# Antibody contacts on a mixed polar and nonpolar face of thioredoxin

The site on thioredoxin from Candidatus Woesearchaeota posed a problem of mixed chemistry. A largely nonpolar helical stretch lay near exposed aromatic rings, a lysine and several glutamates, so an antibody Fv had to cover oily surface while accommodating nearby charges. All structures and outcomes here came from computational prediction, and real binding may differ.

Target sequence: MITYLTKENFVSEVNKSDIPVLIDFWASWCMPCLMMAPVFEDVAKEYDGRLKFVKLSTEEMPEMASAYGVQSIPSLVLVHKNREIERLVGYMPKPVFKASIEQLIKKHPEIFKK

Starting Fv: VH: QVQLQESGAELVRPGASVKLSCKASGYTSTVNYINWVKQRPGQGLEWIGNILTLSRKTNYNQKFKDKATLTVDKSSNTAYIQLSSPTSEDSAVYYCTRRVDYKVYWGQGTTLTVSA VL: DIQLTQSPALMSASPGEKVTMTCSASSSILSVYWYQQKPRSSPKPWIYLTSNLTSGVPARFSGSGSGTSYSLTISSMEAEDAATYYCQQMNGNLITFGGGTKLELK

Computed backbone of the complex, before any changes:
Amino acid sequence: MITYLTKENFVSEVNKSDIPVLIDFWASWCMPCLMMAPVFEDVAKEYDGRLKFVKLSTEEMPEMASAYGVQSIPSLVLVHKNREIERLVGYMPKPVFKASIEQLIKKHPEIFKK
Amino acid sequence: QVQLQESGAELVRPGASVKLSCKASGYTSTVNYINWVKQRPGQGLEWIGNILTLSRKTNYNQKFKDKATLTVDKSSNTAYIQLSSPTSEDSAVYYCTRRVDYKVYWGQGTTLTVSA
Amino acid sequence: DIQLTQSPALMSASPGEKVTMTCSASSSILSVYWYQQKPRSSPKPWIYLTSNLTSGVPARFSGSGSGTSYSLTISSMEAEDAATYYCQQMNGNLITFGGGTKLELK
Repeated sequence: MITYLTKENFVSEVNKSDIPVLIDFWASWCMPCLMMAPVFEDVAKEYDGRLKFVKLSTEEMPEMASAYGVQSIPSLVLVHKNREIERLVGYMPKPVFKASIEQLIKKHPEIFKK
Repeated sequence: QVQLQESGAELVRPGASVKLSCKASGYTSTVNYINWVKQRPGQGLEWIGNILTLSRKTNYNQKFKDKATLTVDKSSNTAYIQLSSPTSEDSAVYYCTRRVDYKVYWGQGTTLTVSA
Repeated sequence: DIQLTQSPALMSASPGEKVTMTCSASSSILSVYWYQQKPRSSPKPWIYLTSNLTSGVPARFSGSGSGTSYSLTISSMEAEDAATYYCQQMNGNLITFGGGTKLELK
């Protein structure tokens, strides 16, 4: 089950996470975001315990989206220890998304260690 | 899971204001649009408009802009459509739908009959 | 305003036949939703995001398309598939429905 970030749970879900967090910045009017959502959900199951998948609505939390400098959606921002590591921008079909995640893991082995 | 409970069938005189309701349960606090759809007997589906429950921002099909007013009551989690100056042309089934992220849920519809 | 044109408006098929119906958009769109409606019933979500089957929809159904042309296919017609099918698109927060394709059992 994918967690939707709120003002109430942001600290516990992101700042206090022991594993890296991939934040999907989305909006309800954004068709590419809606197309990305089932892909994001499917892939999240494969990385349970290694990478935390969460979603942040730019309609509910516009100030947080601005703080991360999100200028287009969907944007998937990799965060660890409350610092942005990298981001992936735009819709990706499942094979491309999985390949992108594997590249992130390969590039940043120190943050994916348990 | 999302469940939609629409108000019961209505019979009204021409010109009498009418307000139909759609109560939702089982949804999360995520961004949530309520859409209203009209279907006259033997006819297709017409989108009337929607309202975002968070901000109450509305979007209308231009055809219905002077006919329909969409509102929401956050405390009861109920969306409303009010039809101004109803005529026989407004006799139809009115559906509410909710979209939660990419998933869509439909109510069972409310039949409105405007007497001649 | 994006308009959706469904073709054909009316069709029939015998059990076992392959059925294909189309939904054409007046300009390029990214995805469509499909709904099945039987008489005296509300529309049911059938296919979302062009090609994903709603839970409980038989595997004989599929959806495809891109740009201005989308389709719903039934690989082998069954009596219970007789219904009216609507396509729907979303452009920002604005929604358009197609006029429907009525599928009858032959």

Residues are numbered sequentially along each chain rather than by an antibody scheme. Those marked heavy or light belong to the Fv, and all others to the target. Each candidate was made from and compared with the template, the best design up to that point.

## The Ser28–Trp29 loop and the adjoining helix

The first candidate combined heavy Y33T with light G92M, and predicted binding was essentially unchanged. Heavy Tyr33 had packed against Ser28, which the shorter threonine hardly reached, while light Met92 lay against Trp29, which glycine had only grazed. Heavy Val31 also shifted from Glu59 and Glu60 toward Tyr4 and Trp26. Gains and losses may have cancelled, and neither edit was kept.

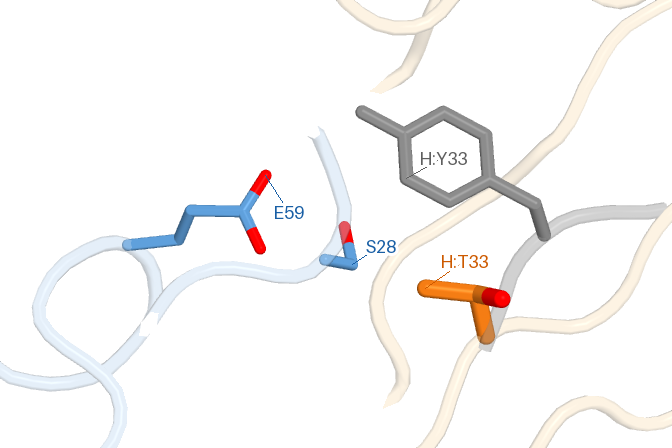
Heavy Y33T near Ser28 and Glu59, with the old side chain in gray, the new one in orange and target residues in blue. Each close-up shows one of several predicted models, with close polar atoms joined by dashes; some don't hold up in repeat predictions, and the text doesn't count them.

With heavy Y102D, predicted binding was far weaker. Heavy Tyr102 had rested on Ala37, Pro38 and Glu41 and hydrogen-bonded to that glutamate. The aspartate variant could not be placed reliably on the target, probably because it removed the ring and brought a negative charge toward Glu41.

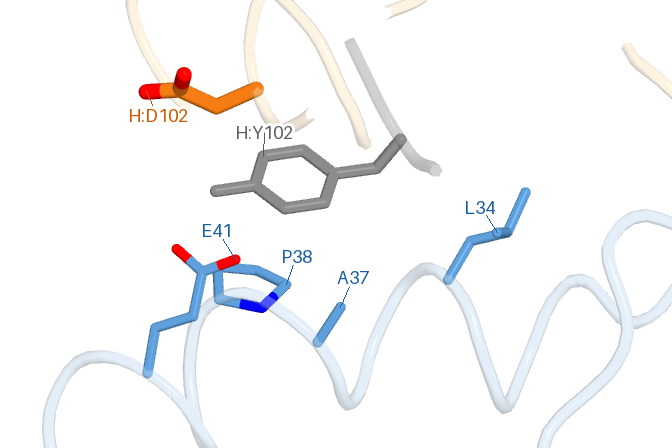
Heavy Y102D overlaid on the earlier pose, with Leu34, Ala37, Pro38 and Glu41.

The light L49K candidate was predicted to bind much worse. Light Leu49 had sat against Leu34, Met35 and Pro38, and no dependable binding mode emerged with lysine. This nonpolar patch presumably offered nothing to repay the cost of burying a charge.

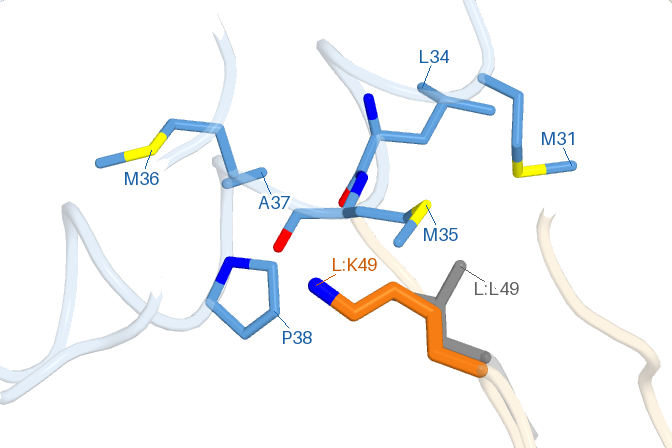
Light L49K superimposed on the earlier pose, near Leu34, Met35 and Pro38.

For light G92T, the predicted effect was positive, and the candidate became the template. Threonine, like glycine, only brushed Trp29. Elsewhere, heavy Val31 lost its packing on Glu59 and its backbone hydrogen bond to Glu60, and light Met90 left Leu34. These contacts did not explain the gain.

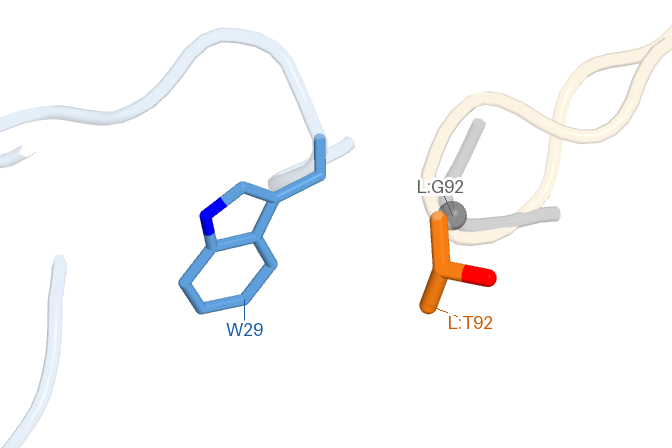
Light G92T beside Trp29.

Pairing heavy R99K with light L49W sharply reduced predicted binding. Heavy Arg99 had hydrogen-bonded to the Ser28 backbone and light Leu49 had covered the nonpolar helix patch, but the variant's position was too uncertain to assign new contacts. Tryptophan may have been too bulky there, although the lysine could also have contributed.

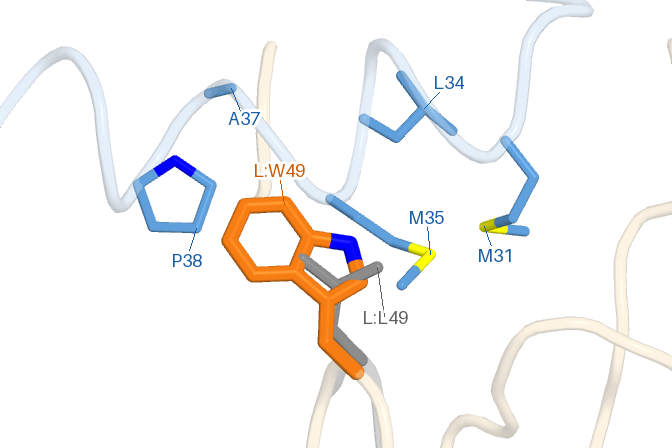
Light L49W modelled on the earlier pose, with Met31, Leu34, Met35 and Pro38.

Heavy L52Q with heavy R99Q improved predicted binding, and both edits were carried forward. Heavy Gln52 lost the leucine's marginal contact with Glu59, and heavy Gln99 gave up the hydrogen bond to Ser28, only skimming that residue and Leu34. New packing appeared elsewhere: heavy Thr30 on Tyr4, heavy Val31 on Glu59 and heavy Tyr102 on Leu34. The benefit may therefore have come from a resettling of the loops, though neither edit could be credited alone.

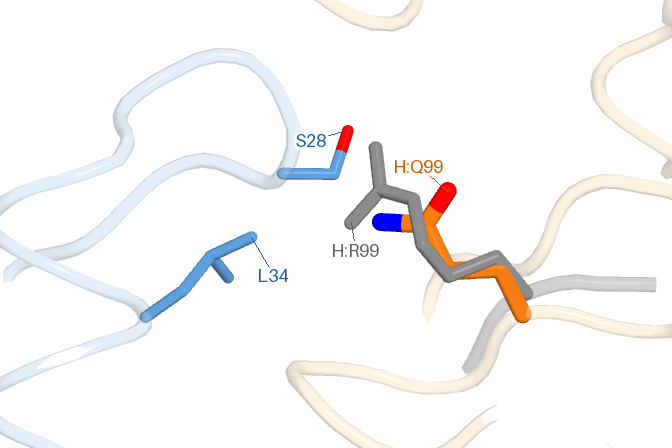
Heavy R99Q with Ser28 and Leu34.

The candidate carrying heavy Y33A and light T92S was predicted to bind worse. In the current template, heavy Tyr33 packed on Ser28 and hydrogen-bonded to Glu59, while light Thr92 formed a main-chain hydrogen bond with Trp29. Alanine held no lasting contact, and serine scarcely met Trp29. New hydrogen bonds to Ser28 from heavy Gln52 and Gln99 apparently did not make up the loss.

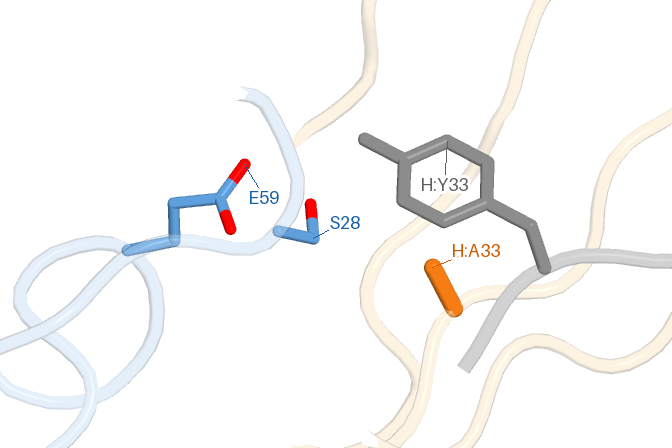
Heavy Y33A near Ser28 and Glu59.

## Tyr4, Lys55 and the surrounding glutamates

Predicted binding was weaker with heavy S29D and heavy Y102H. Heavy Asp29 packed on Tyr4, which serine had only approached. Heavy His102 still covered Leu34, Ala37 and Pro38 but lost both the packing and the hydrogen bond at Glu41. The shorter reach of histidine was a plausible cause, though the added negative charge was not tested separately.

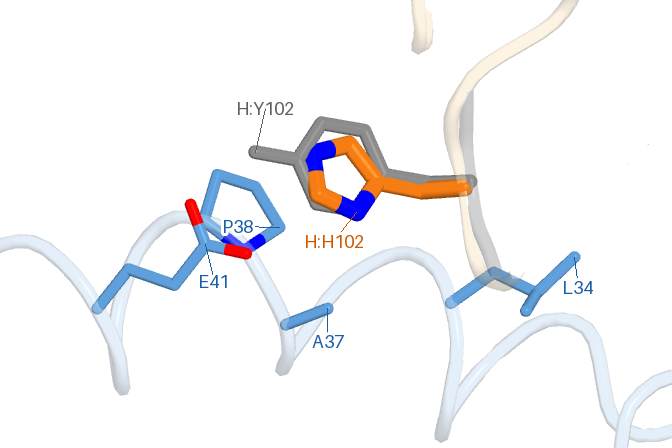
Heavy Y102H with Leu34, Ala37, Pro38 and Glu41.

Heavy D101Q together with heavy Y102T had a strongly negative predicted effect. Heavy Asp101 had hydrogen-bonded to Tyr4, packed on Trp26 and formed a salt bridge with Lys55, and the neutral glutamine engaged only Tyr4. Heavy Thr102 made just glancing contact with the helix, and heavy Tyr33 came away from Ser28 and Glu59. Removing a like charge near Glu41 seemed poor compensation for losing an ion pair and an aromatic ring.

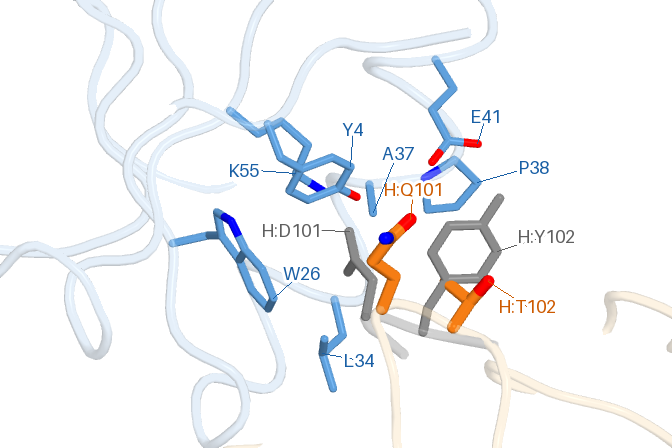
Heavy D101Q and Y102T with Tyr4, Trp26, Lys55 and helix residues including Glu41.

With heavy Y33W and heavy K103R, predicted binding was stronger, and the pair entered the template. Heavy Trp33 hydrogen-bonded to Ser28, replacing the tyrosine's packing there and its bond to Glu59. Heavy Lys103 had made no consistent contact, whereas arginine formed a salt bridge with Glu41, perhaps helped by its longer reach and broad guanidinium group. Either new interaction could have produced the gain.

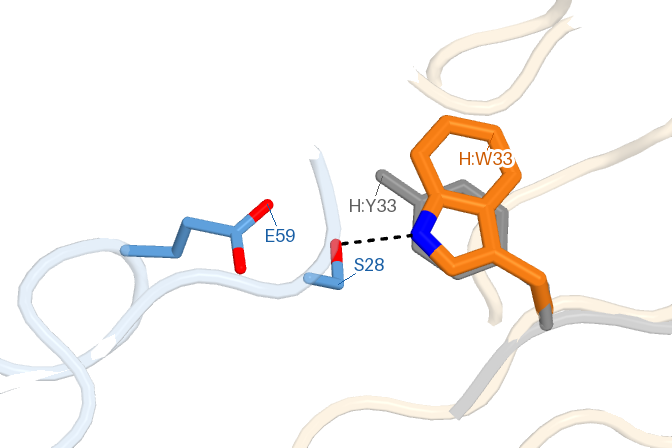
Heavy Y33W near Ser28 and Glu59.

Heavy T30R left predicted binding about the same and was not retained. Threonine had packed on Tyr4, while arginine lay against Thr6 and Glu60 and formed salt bridges with Glu8 and Glu60. However, heavy Val31 lost its packing and backbone hydrogen bond at Glu60. The new ion pairs may simply have replaced contacts of similar value.

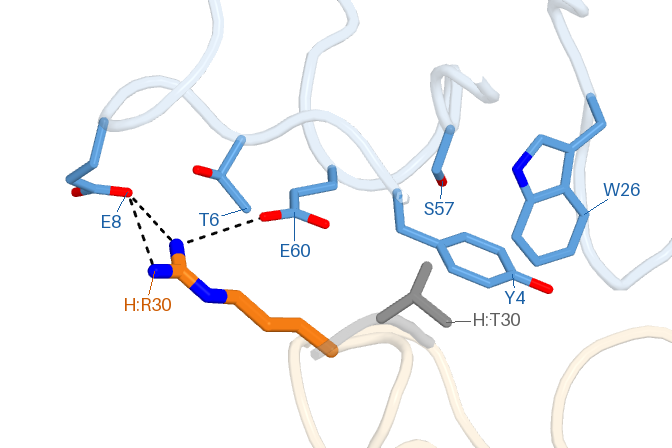
Heavy T30R with Tyr4, Thr6, Glu8 and Glu60.

A candidate with heavy T30L and light T92W was predicted to bind far worse. Heavy Leu30 packed on Tyr4 as threonine had, and light Trp92 turned a faint contact with Trp29 into packing. The one evident loss was the backbone hydrogen bond from heavy Val31 to Glu60, which had also disappeared in the preceding candidate without a predicted penalty. The contacts thus left the large drop unexplained.

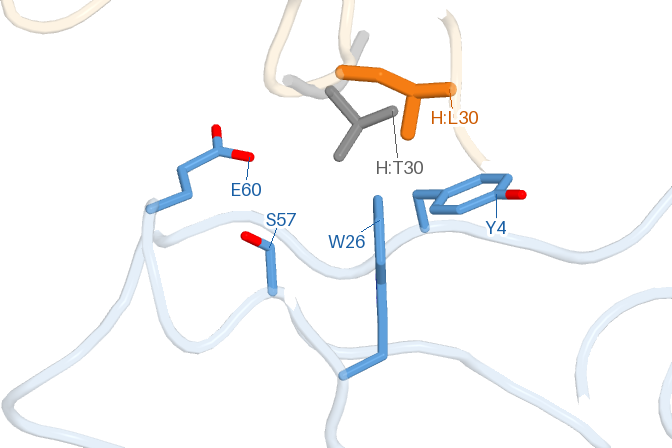
Heavy T30L with Tyr4, Trp26, Ser57 and Glu60.

Predicted binding was greatly reduced by heavy D101Y with heavy Y102F. Heavy Tyr101 packed on Tyr4 and Trp26 but lacked the aspartate's hydrogen bond and its salt bridge to Lys55. Heavy Phe102 stayed on the helix, yet lost Leu34 and had no hydroxyl for Glu41. The heavy Arg103 salt bridge and the light Asn93 hydrogen bond to Ser28 also disappeared. Aromatic packing apparently could not substitute for this polar network.

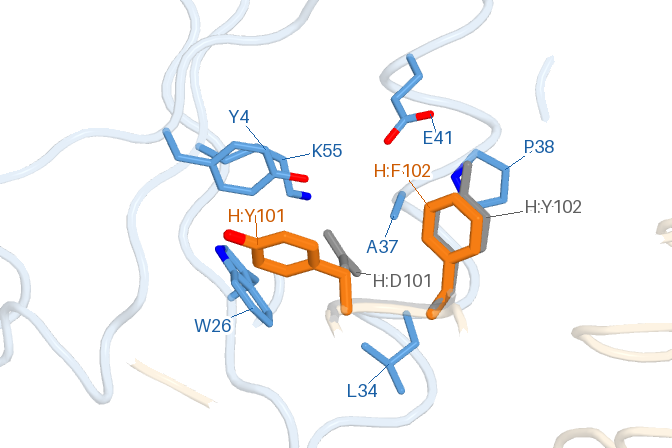
Heavy D101Y and Y102F with Tyr4, Trp26, Pro38, Glu41 and Lys55.

## The helix face and the edges of the site

For light L49R, the predicted effect was strongly negative. The leucine's fit against Leu34, Met35 and Pro38 gave way to a complex with no well-defined arrangement. As with lysine, a long, charged side chain appeared ill suited to this nonpolar surface.

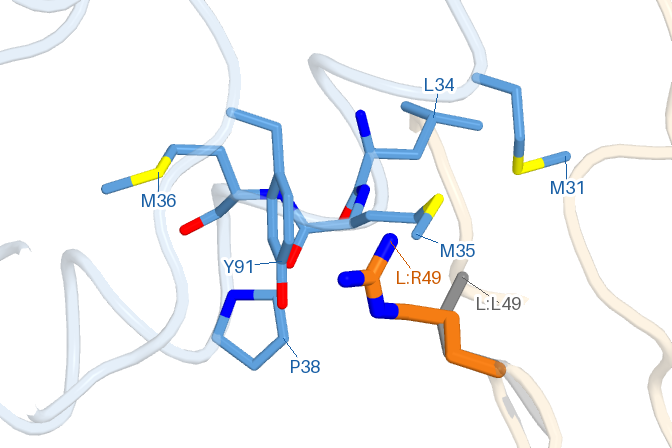
Light L49R overlaid on the earlier pose, near Leu34, Met35 and Pro38.

Heavy L54I with heavy R103L gave weaker predicted binding. Heavy Leu54 had packed on Glu60 and heavy Arg103 had paired with Glu41, and neither replacement stayed in contact with the target. Isoleucine branches closer to the backbone, which may have limited its reach, and leucine cannot form a salt bridge. Their separate costs remained unknown.

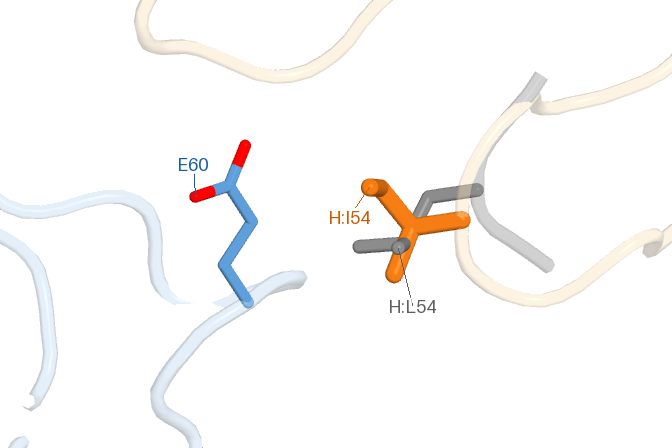
Heavy L54I beside Glu60.

After light T92G, which restored the starting residue, predicted binding was effectively unchanged. Both residues only grazed Trp29, and light Met90 gained packing on Met31. The earlier advantage of threonine therefore seemed to depend on its surroundings. The template kept light Thr92.

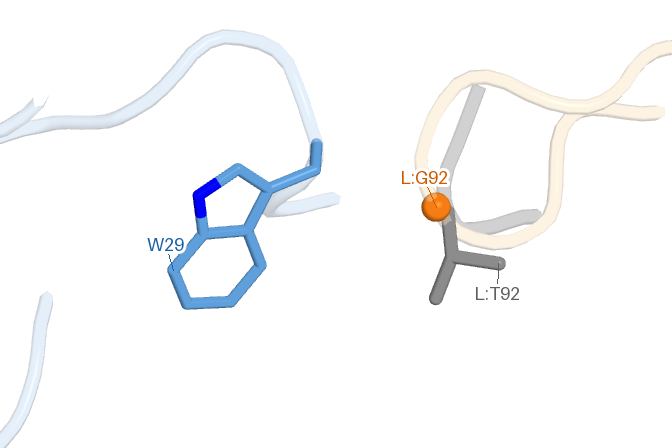
Light T92G beside Trp29.

Combining heavy Y102L with light L49R made predicted binding much weaker. Both original residues had packed on Leu34 and Pro38, with the tyrosine also bonding to Glu41, and the variant found no credible placement. Because light L49R alone had done the same, this candidate revealed little about leucine at heavy position 102.

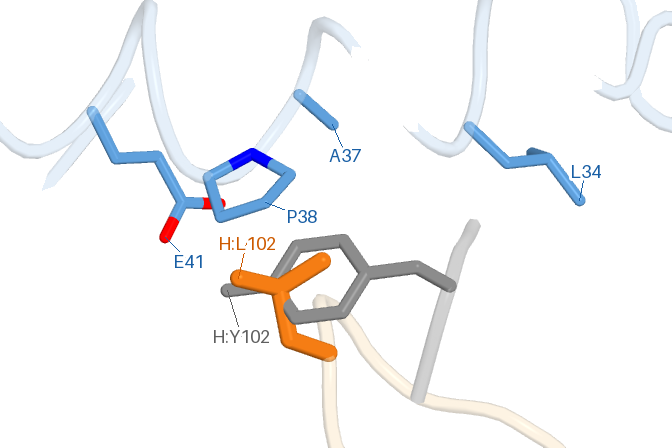
Heavy Y102L superimposed on the earlier pose, with Leu34, Ala37, Pro38 and Glu41.

## The complete interface

The best design carried heavy Y33W, L52Q, R99Q and K103R, together with light G92T. It was predicted to bind far better than the starting Fv, and its interface was modelled with confidence.

Final Fv: VH: QVQLQESGAELVRPGASVKLSCKASGYTSTVNWINWVKQRPGQGLEWIGNIQTLSRKTNYNQKFKDKATLTVDKSSNTAYIQLSSPTSEDSAVYYCTRQVDYRVYWGQGTTLTVSA VL: DIQLTQSPALMSASPGEKVTMTCSASSSILSVYWYQQKPRSSPKPWIYLTSNLTSGVPARFSGSGSGTSYSLTISSMEAEDAATYYCQQMNTNLITFGGGTKLELK

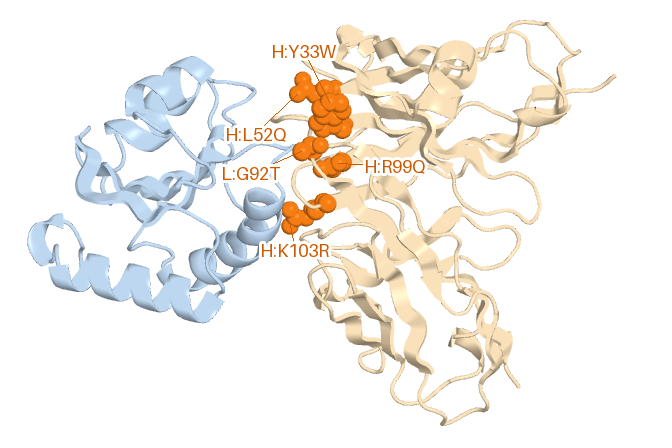
The final complex, with the target in pale blue, the Fv in pale orange and side chains that differ from the start as orange spheres.

On the helix, the predictions favored a moderately sized nonpolar side chain, light Leu49, against Leu34, Met35 and Pro38, with light Leu30 and Ser31 covering Met31 nearby. They also favored heavy Tyr102, whose ring covered the helix while its hydroxyl could reach Glu41. Beside it, the preferred arrangement was an acid, heavy Asp101, facing Lys55 and Tyr4, and a long basic residue, heavy Arg103, facing Glu41. Both preferences rested on paired edits.

Along the target's loops, the favored design offered hydrogen bonds to Ser28 from heavy Trp33 and light Asn93, and packing on Glu60 from heavy Val31 and Leu54. Neutral glutamines were accepted at heavy positions 52 and 99, and heavy position 30 and light position 92 allowed some variation.

The predictions argued most clearly against a positive charge at light position 49 or an aspartate at heavy position 102, and against replacing heavy Asp101 and Tyr102 together. Added salt bridges or bulkier side chains at the margins brought no predicted benefit when they came at the expense of existing contacts.